Design review of an antibody Fv against a DUF6894 protein

A lone methionine, set among leucines on a helix, marks the site considered here on a DUF6894 domain-containing protein from Hyphomicrobiales. All structures and binding outcomes below are computed estimates, and none has been tested by experiment.

Target sequence: MPRFHFNVHDGYSKSDHEGTELPDWKAARTEAIRLAGMLILDEAERIAREPDWHMDVADERGLILFRLDLTIVEAPVTQGWR

Starting Fv: VH: EVQLVESGGGLVQPGRSLRLSCAASGFTFSDDSMNWVRQAPGKGLEWVSGILPPAGYKSYADSVQGRFTISRDNGKNSLYLQMNSLRAEDTALYFCAKMYLGGGPSRPSDVWGQGTMVTVSS VL: QSELTQPRSVSGSPGQSVTISCTGSSSVNLEDNPVHWYQQHPGKAPKLLISGDSNRASGVPDRFSGSKSGNTASLTISGLQAEDEADYYCQSKSDSSRNNVFGTGTDVTVL

The two are predicted to dock like this:
Amino acid sequence: MPRFHFNVHDGYSKSDHEGTELPDWKAARTEAIRLAGMLILDEAERIAREPDWHMDVADERGLILFRLDLTIVEAPVTQGWR
Amino acid sequence: EVQLVESGGGLVQPGRSLRLSCAASGFTFSDDSMNWVRQAPGKGLEWVSGILPPAGYKSYADSVQGRFTISRDNGKNSLYLQMNSLRAEDTALYFCAKMYLGGGPSRPSDVWGQGTMVTVSS
Amino acid sequence: QSELTQPRSVSGSPGQSVTISCTGSSSVNLEDNPVHWYQQHPGKAPKLLISGDSNRASGVPDRFSGSKSGNTASLTISGLQAEDEADYYCQSKSDSSRNNVFGTGTDVTVL
Repeated sequence: MPRFHFNVHDGYSKSDHEGTELPDWKAARTEAIRLAGMLILDEAERIAREPDWHMDVADERGLILFRLDLTIVEAPVTQGWR
Repeated sequence: EVQLVESGGGLVQPGRSLRLSCAASGFTFSDDSMNWVRQAPGKGLEWVSGILPPAGYKSYADSVQGRFTISRDNGKNSLYLQMNSLRAEDTALYFCAKMYLGGGPSRPSDVWGQGTMVTVSS
Repeated sequence: QSELTQPRSVSGSPGQSVTISCTGSSSVNLEDNPVHWYQQHPGKAPKLLISGDSNRASGVPDRFSGSKSGNTASLTISGLQAEDEADYYCQSKSDSSRNNVFGTGTDVTVL
């Protein structure tokens, strides 16, 4: 089975050196969404502070097949609520 | 009805290997993060390794990085810990745990096994 | 050189309140990471009490409460009962590695 690497960027870069064997890239895409869901659930407060949260999914050669981004867009009325 | 049962512990000499198994029943294994946590006799809890669903992200404590490998077999509803190059300081009761830590709509819950003892001694 | 520090022991009489602190470090910043609390009776597996700083786990009495201020989390047991005599651990995550980290543990004694 092909191997995919799920690299998460949350203010720190942590590379998925081991990777995961999955049947195809469609399975890897579903896995990336599941992993992102678990990370969002566990780390919501940390993610809320990170303006550039994303996950790069790469194959064995390092080619990025797709990227997931999480973006929070604040309305103008919230500017200065700190 | 929700259970985790560890096995594979025992007495082993330093430098040798053991493989721990954890059999899960009563829940969908592929939807949960799973962890190994150890406790040396008379000491506190130490997180060892974790794996996110379904076959995904693996992580290791610095003390075991490069020597231990976590894996799961969703078809057998099982979690594994391959422990290589064992040292005396790896002596502990090893727990398999479903550590549900999210803030979802349901109240949080967890599942722990009873543990399997690993003794690393000459 | 624990990354999460707890007092070694705490004691109280039945009906009193006790508070257990959990202090982060430079590598485990509790302002940025949720804190969870576990209870462990002798010879038993740990059991989740509190997740996400203050959310009680299923089946946990409301006399257990959690809070967090700055880099310190606290577990308070009000109305202390004999069955509360156990070890208590906080748990959070390392900022850079995302590894789970347990605190040093606190032995609660009911006098």

Binder residues are labelled HC for the heavy chain or LC for the light chain, and unlabelled residues belong to the target. Numbering runs sequentially along each chain and follows no antibody scheme.

1. HC G56->N adds a polar side chain to CDR-H2. The starting design has no reliable pose, so the glycine's contacts are unknown. The mutant is a better predicted binder and becomes the best design so far. The asparagine only grazes T20, which hardly explains the gain, though replacing a flexible glycine may help settle the loop.

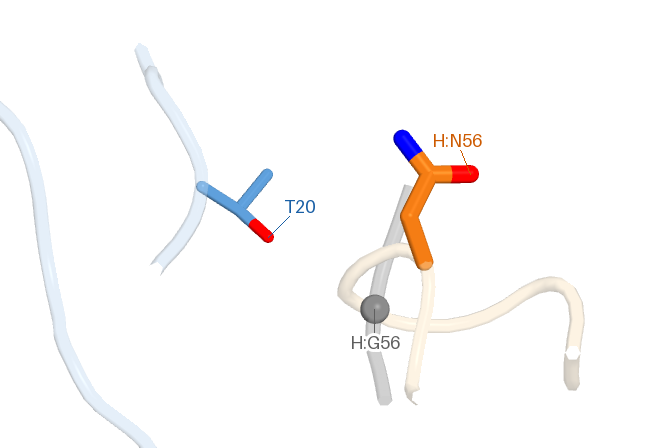
HC G56->N near T20, with the old side chain in gray, the new one in orange and the target residue in blue. Here and below, any dashes link polar atoms that lie close in one sampled model; some don't hold up in repeat predictions, and the text doesn't count them.

2. HC Y57->S and HC S59->I alter CDR-H2, where the tyrosine rests against V8, K14 and L35 and the serine brushes K14. The result is a far poorer predicted binder, and it is dropped. No dependable pose remains. The ring spans target strand and helix residues, so its removal is the likelier cause, although the substitutions are not tested separately.

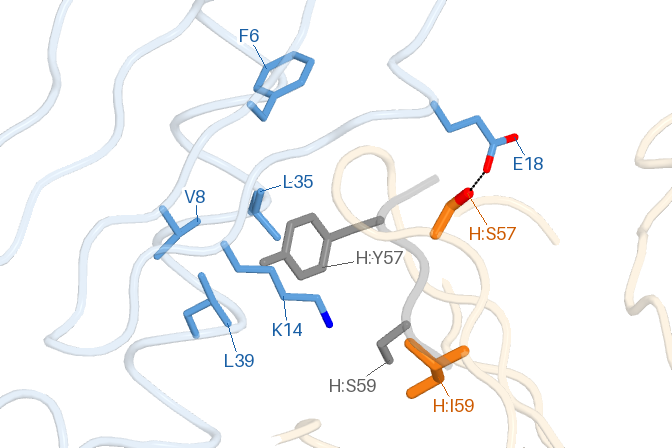
HC Y57->S and HC S59->I, with target F6, V8, K14, E18, L35 and L39.

3. HC G102->P in CDR-H3 comes with LC D95->Y in CDR-L3. The glycine just reaches L41, while the aspartate lies against Y12 and forms a salt bridge with R46. Predicted binding is about unchanged, and neither is kept. The proline sits more fully against L41, and the tyrosine has a backbone hydrogen bond with R46. These and new hydrogen bonds elsewhere may offset the lost salt bridge.

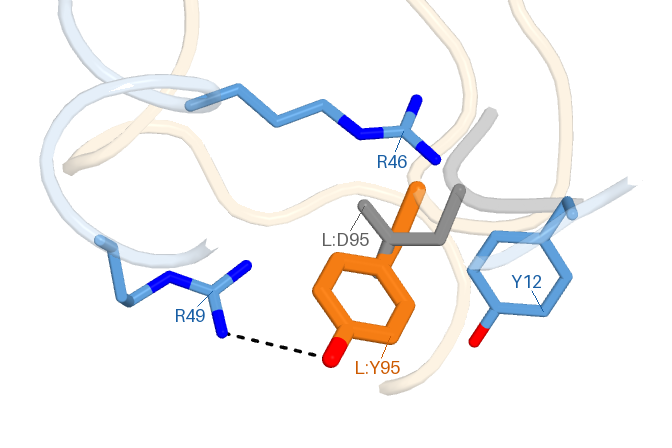
LC D95->Y, with target Y12, R46 and R49.

4. HC Y57->I and HC K58->H in CDR-H2 join LC D32->A in CDR-L1. The tyrosine contacts V8, K14 and L35. The lysine has a backbone hydrogen bond with K14 and a salt bridge with E18, and the aspartate bonds backbone to backbone with R46 and pairs with R49. This mutant is a poorer predicted binder and is set aside. Its pose is uncertain, plausibly because the ring and both charge pairs are removed together.

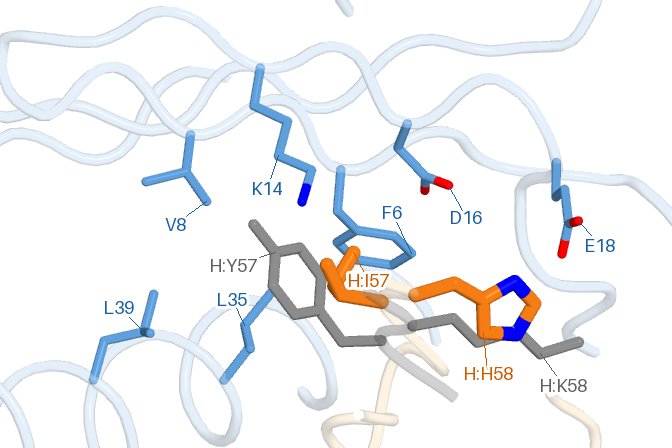
HC Y57->I and HC K58->H, with target F6, V8, K14, D16, E18, L35 and L39.

5. HC S106->G in CDR-H3, LC D53->N in CDR-L2 and LC S97->T in CDR-L3 are combined. Neither serine has a steady contact, and the aspartate sits near the similarly charged E45. The combination is a better predicted binder, and all three are carried forward. LC N53 hydrogen-bonds to E45, LC T97 grazes K14, and HC G106 still has no steady partner. Elsewhere, HC L52 meets L35, HC L101 meets M38, and the HC A55 backbone bonds to E31. Exchanging repulsion for a hydrogen bond is an attractive explanation, but no mutant isolates it.

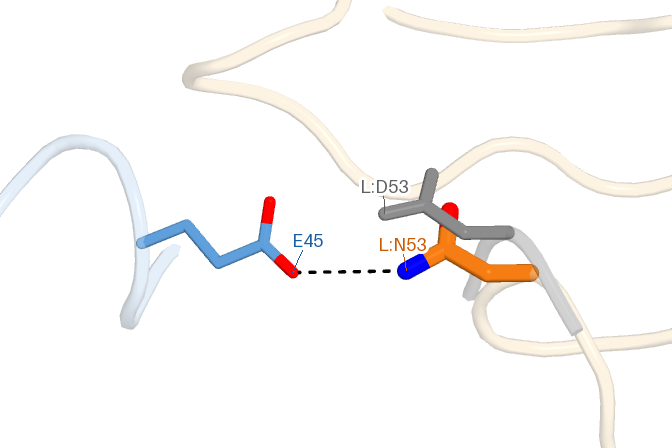
LC D53->N, with target E45.

6. HC P54->N and HC Y57->A replace a CDR-H2 proline that lies on R34, L35 and M38 and the tyrosine that covers V8, K14 and L35. The pair gives a far poorer predicted binder and is discarded. The Fv can no longer be placed with confidence, probably because both substitutions take away nonpolar surface around L35.

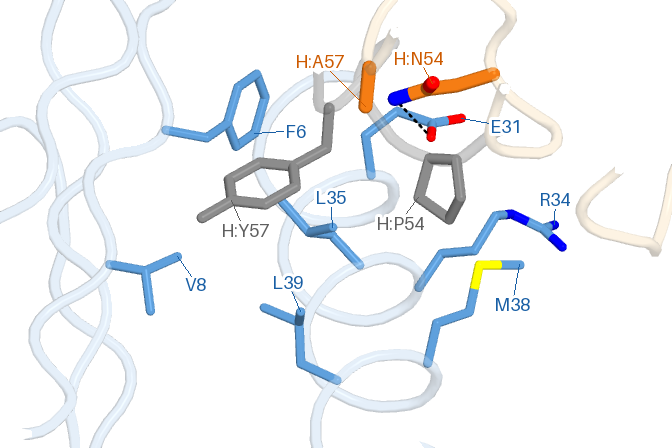
HC P54->N and HC Y57->A, with target F6, V8, E31, R34, L35, M38 and L39.

7. HC A55->V in CDR-H2 accompanies HC G102->P and LC T97->I. The alanine touches F6 and has backbone hydrogen bonds with T20 and E31, while the glycine skims L41 and the threonine skims K14. The mutant is a poorer predicted binder and is not kept. The valine contacts F6, T20 and E31 but lacks the hydrogen bond to E31, and HC L101 comes away from M38 and D42. A branched side chain may fit less well beside F6, though the other substitutions could contribute.

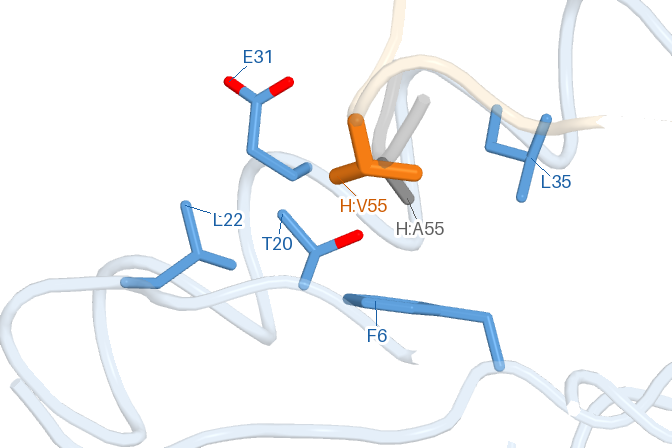
HC A55->V, with target F6, T20, L22, E31 and L35.

8. HC Y57->V, HC S59->K and LC D32->G replace the tyrosine on V8, K14 and L35, the serine at the edge of K14, and the aspartate that engages R46 and R49. This is a far poorer predicted binder, so the best design so far stands. No reliable pose emerges. A lysine near K14 and the loss of the R49 salt bridge may both hurt, but replacement of HC Y57 is common to mutants 2, 4, 6 and 8.

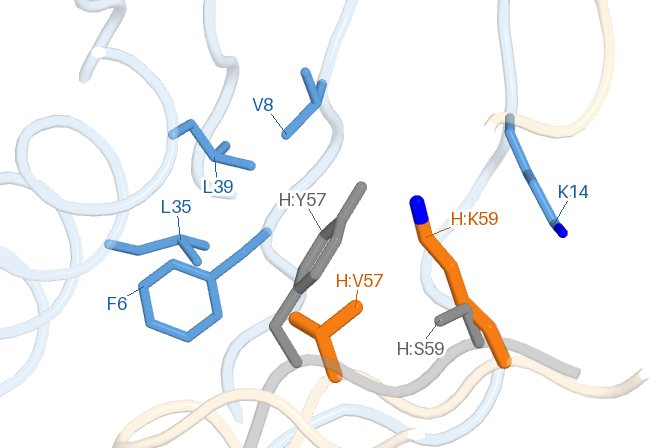
HC Y57->V and HC S59->K, with target F6, V8, K14, L35 and L39.

9. HC P54->V alone changes the proline that rests on R34, L35 and M38. It yields a better predicted binder and is adopted. The valine keeps those contacts and adds E31. Nearby, HC A55 reaches L35, and HC N56 hydrogen-bonds to E18 and the G19 backbone, although HC L52 and HC L101 lose some packing. Valine may let the loop adjust while keeping a nonpolar face against the helix.

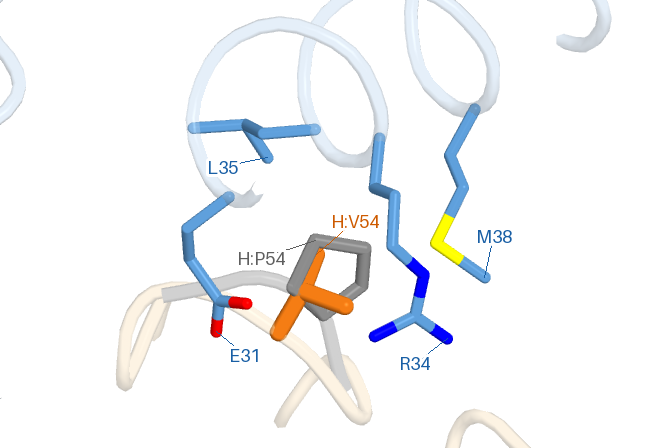
HC P54->V, with target E31, R34, L35 and M38.

10. HC R107->F in CDR-H3 and LC N100->Y in CDR-L3 put aromatic rings at positions with no steady target contact. The mutant is a better predicted binder, and both are retained. LC Y100 lies against D42 and hydrogen-bonds to it, whereas HC F107 has no persistent contact in this model. LC R98 gains a bond to the D10 backbone, and HC N56 loses its bond to E18. The tyrosine offers the more visible explanation, but the contributions cannot be separated.

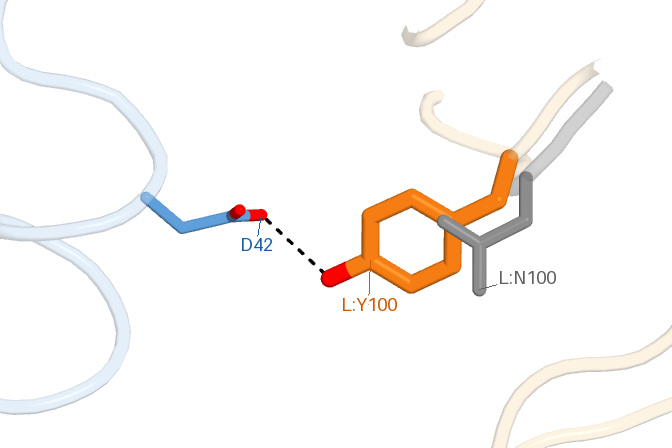
LC N100->Y, with target D42.

11. HC G103->N replaces a CDR-H3 glycine in slight contact with L41. The mutant is about as good a predicted binder as the best design so far, and the glycine stays. The asparagine hydrogen-bonds to E45, but that bond may only repay the cost of taking both polar groups out of water.

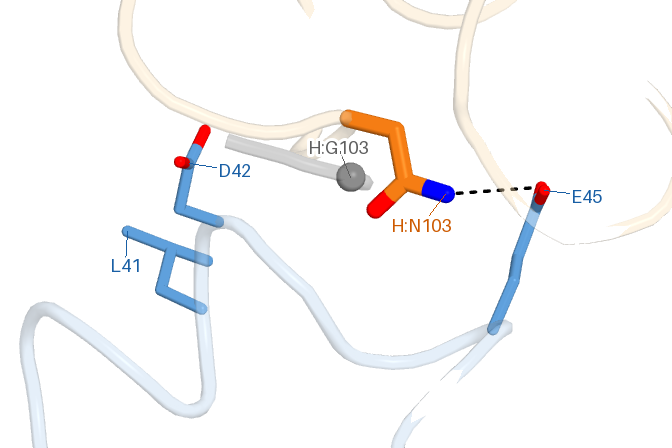
HC G103->N, with target L41, D42 and E45.

12. HC S33->G in CDR-H1 and HC P108->A in CDR-H3 come with the reversion HC V54->P. The valine at this stage contacts E31, R34 and L35, and the other two residues have no steady partners. Together they make a better predicted binder and are carried forward. The restored proline covers M38 as well as the valine's partners, HC G33 brushes M38, and HC A108 makes no lasting contact. HC S59 now hydrogen-bonds to K14, HC L101 meets L41 and HC P105 meets E45, while HC A55 loses L35 and HC N56 loses G19. Since valine alone outdoes proline in mutant 9, the gain may come from loops reshaped by the other substitutions.

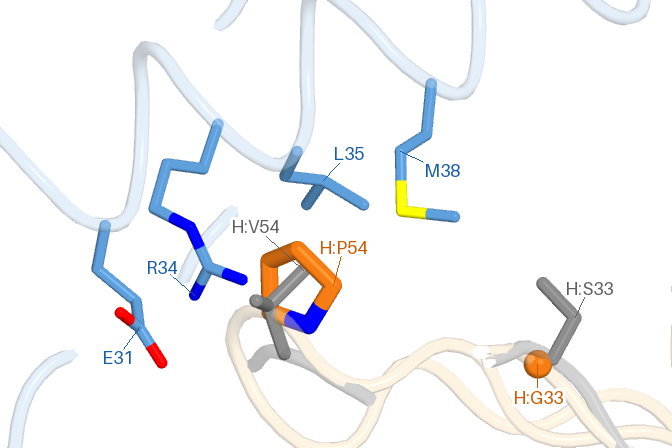
HC V54->P and HC S33->G, with target E31, R34, L35 and M38.

13. HC F107->S removes a ring that by now presses against M38 and D42, at a position whose backbone also bonds to D42. The outcome is a far poorer predicted binder, and phenylalanine stays. Serine preserves the backbone bond but loses the packing. As the only substitution, it suggests that the ring's cover over the helix matters greatly.

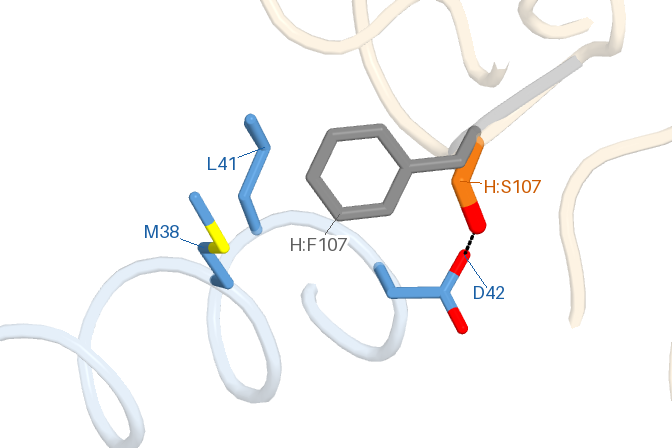
HC F107->S, with target M38, L41 and D42.

14. HC F107->L, LC T97->G and LC Y100->F change the ring on M38 and D42, a threonine that now has a backbone hydrogen bond with Y12, and the tyrosine bonded to D42. The mutant is a far poorer predicted binder and is rejected. Leucine holds D42 but misses M38, glycine loses Y12, and phenylalanine touches D42 without a hydrogen bond. Several CDR-H2 contacts also go, and gains such as a salt bridge from HC D31 to R34 evidently do not compensate. Any of the three substitutions could be responsible.

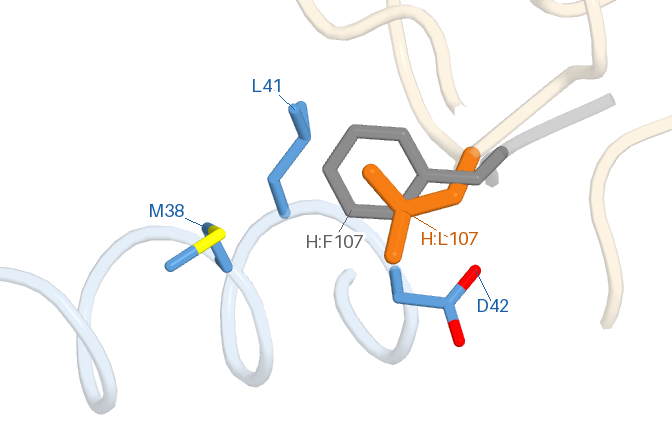
HC F107->L, with target M38, L41 and D42.

15. LC K93->V replaces a CDR-L3 lysine that forms salt bridges with D42 and E43 and lies along E43. This substitution alone produces a far poorer predicted binder, so the lysine is kept. Valine makes no steady contact, and the backbone bond between HC G106 and L41 also disappears. The acidic pair appears to need a long, positively charged partner.

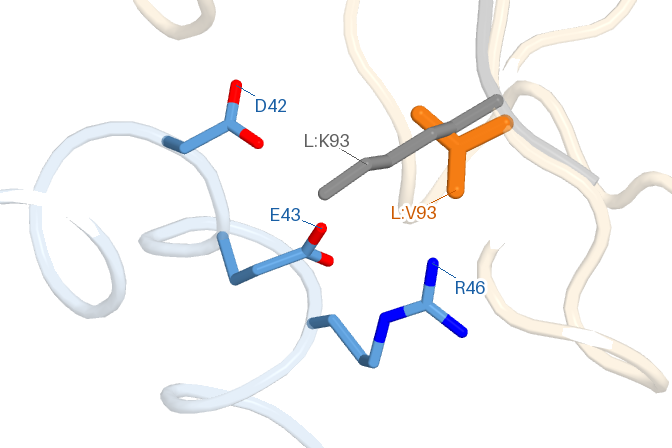
LC K93->V, with target D42, E43 and R46.

16. HC A55->G takes the methyl group from the residue that touches F6 and has backbone hydrogen bonds with T20 and E31. The mutant is a far poorer predicted binder and is not adopted. Glycine holds none of these contacts, and the losses extend to HC P54 with R34, HC S59 with K14, and LC E31 with R49. The methyl probably both fills space beside F6 and restrains the backbone in a shape suited to bonding.

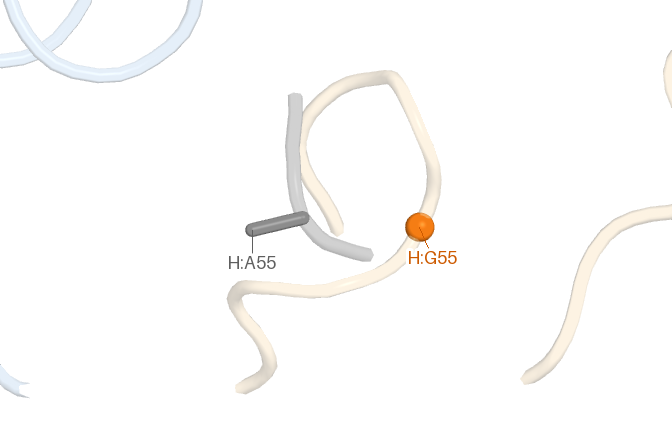
HC A55->G, with the previous binder laid onto the new pose.

The best design overall is mutant 12, a far better predicted binder than the start, with a confidently modelled interface. It carries HC S33->G, HC G56->N, HC S106->G, HC R107->F, HC P108->A, LC D53->N, LC S97->T and LC N100->Y.

Final Fv: VH: EVQLVESGGGLVQPGRSLRLSCAASGFTFSDDGMNWVRQAPGKGLEWVSGILPPANYKSYADSVQGRFTISRDNGKNSLYLQMNSLRAEDTALYFCAKMYLGGGPGFASDVWGQGTMVTVSS VL: QSELTQPRSVSGSPGQSVTISCTGSSSVNLEDNPVHWYQQHPGKAPKLLISGNSNRASGVPDRFSGSKSGNTASLTISGLQAEDEADYYCQSKSDSTRNYVFGTGTDVTVL

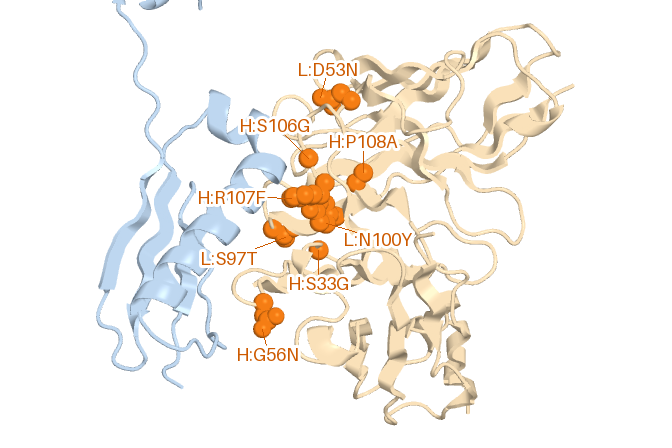
The final complex, with the target in pale blue, the binder in pale orange and the side chains that differ from the start as orange spheres.

The predictions favor close nonpolar cover over F6, V8, L35, M38 and L39. Single substitutions support alanine at HC 55 beside F6 and a large hydrophobic side chain, here phenylalanine, at HC 107 against M38. Tyrosine at HC 57 also appears important, although it is only ever replaced alongside other residues. HC 54 accommodates compact proline or valine, and the preference may depend on the surrounding loops.

Along the charged stretch from D42 to R49, the predictions favor complementary partners. The clearest is lysine at LC 93 for D42 and E43. Combined substitutions also point to tyrosine at LC 100 for D42, neutral asparagine at LC 53 beside E45, and aspartate at LC 32 for R49. The models argue against shrinking the aromatic side chains, removing the charge at LC 93, placing an acid next to E45, or using glycine, and possibly valine, at HC 55. An added contact, such as the hydrogen bond from HC 103, does not by itself ensure a better predicted binder.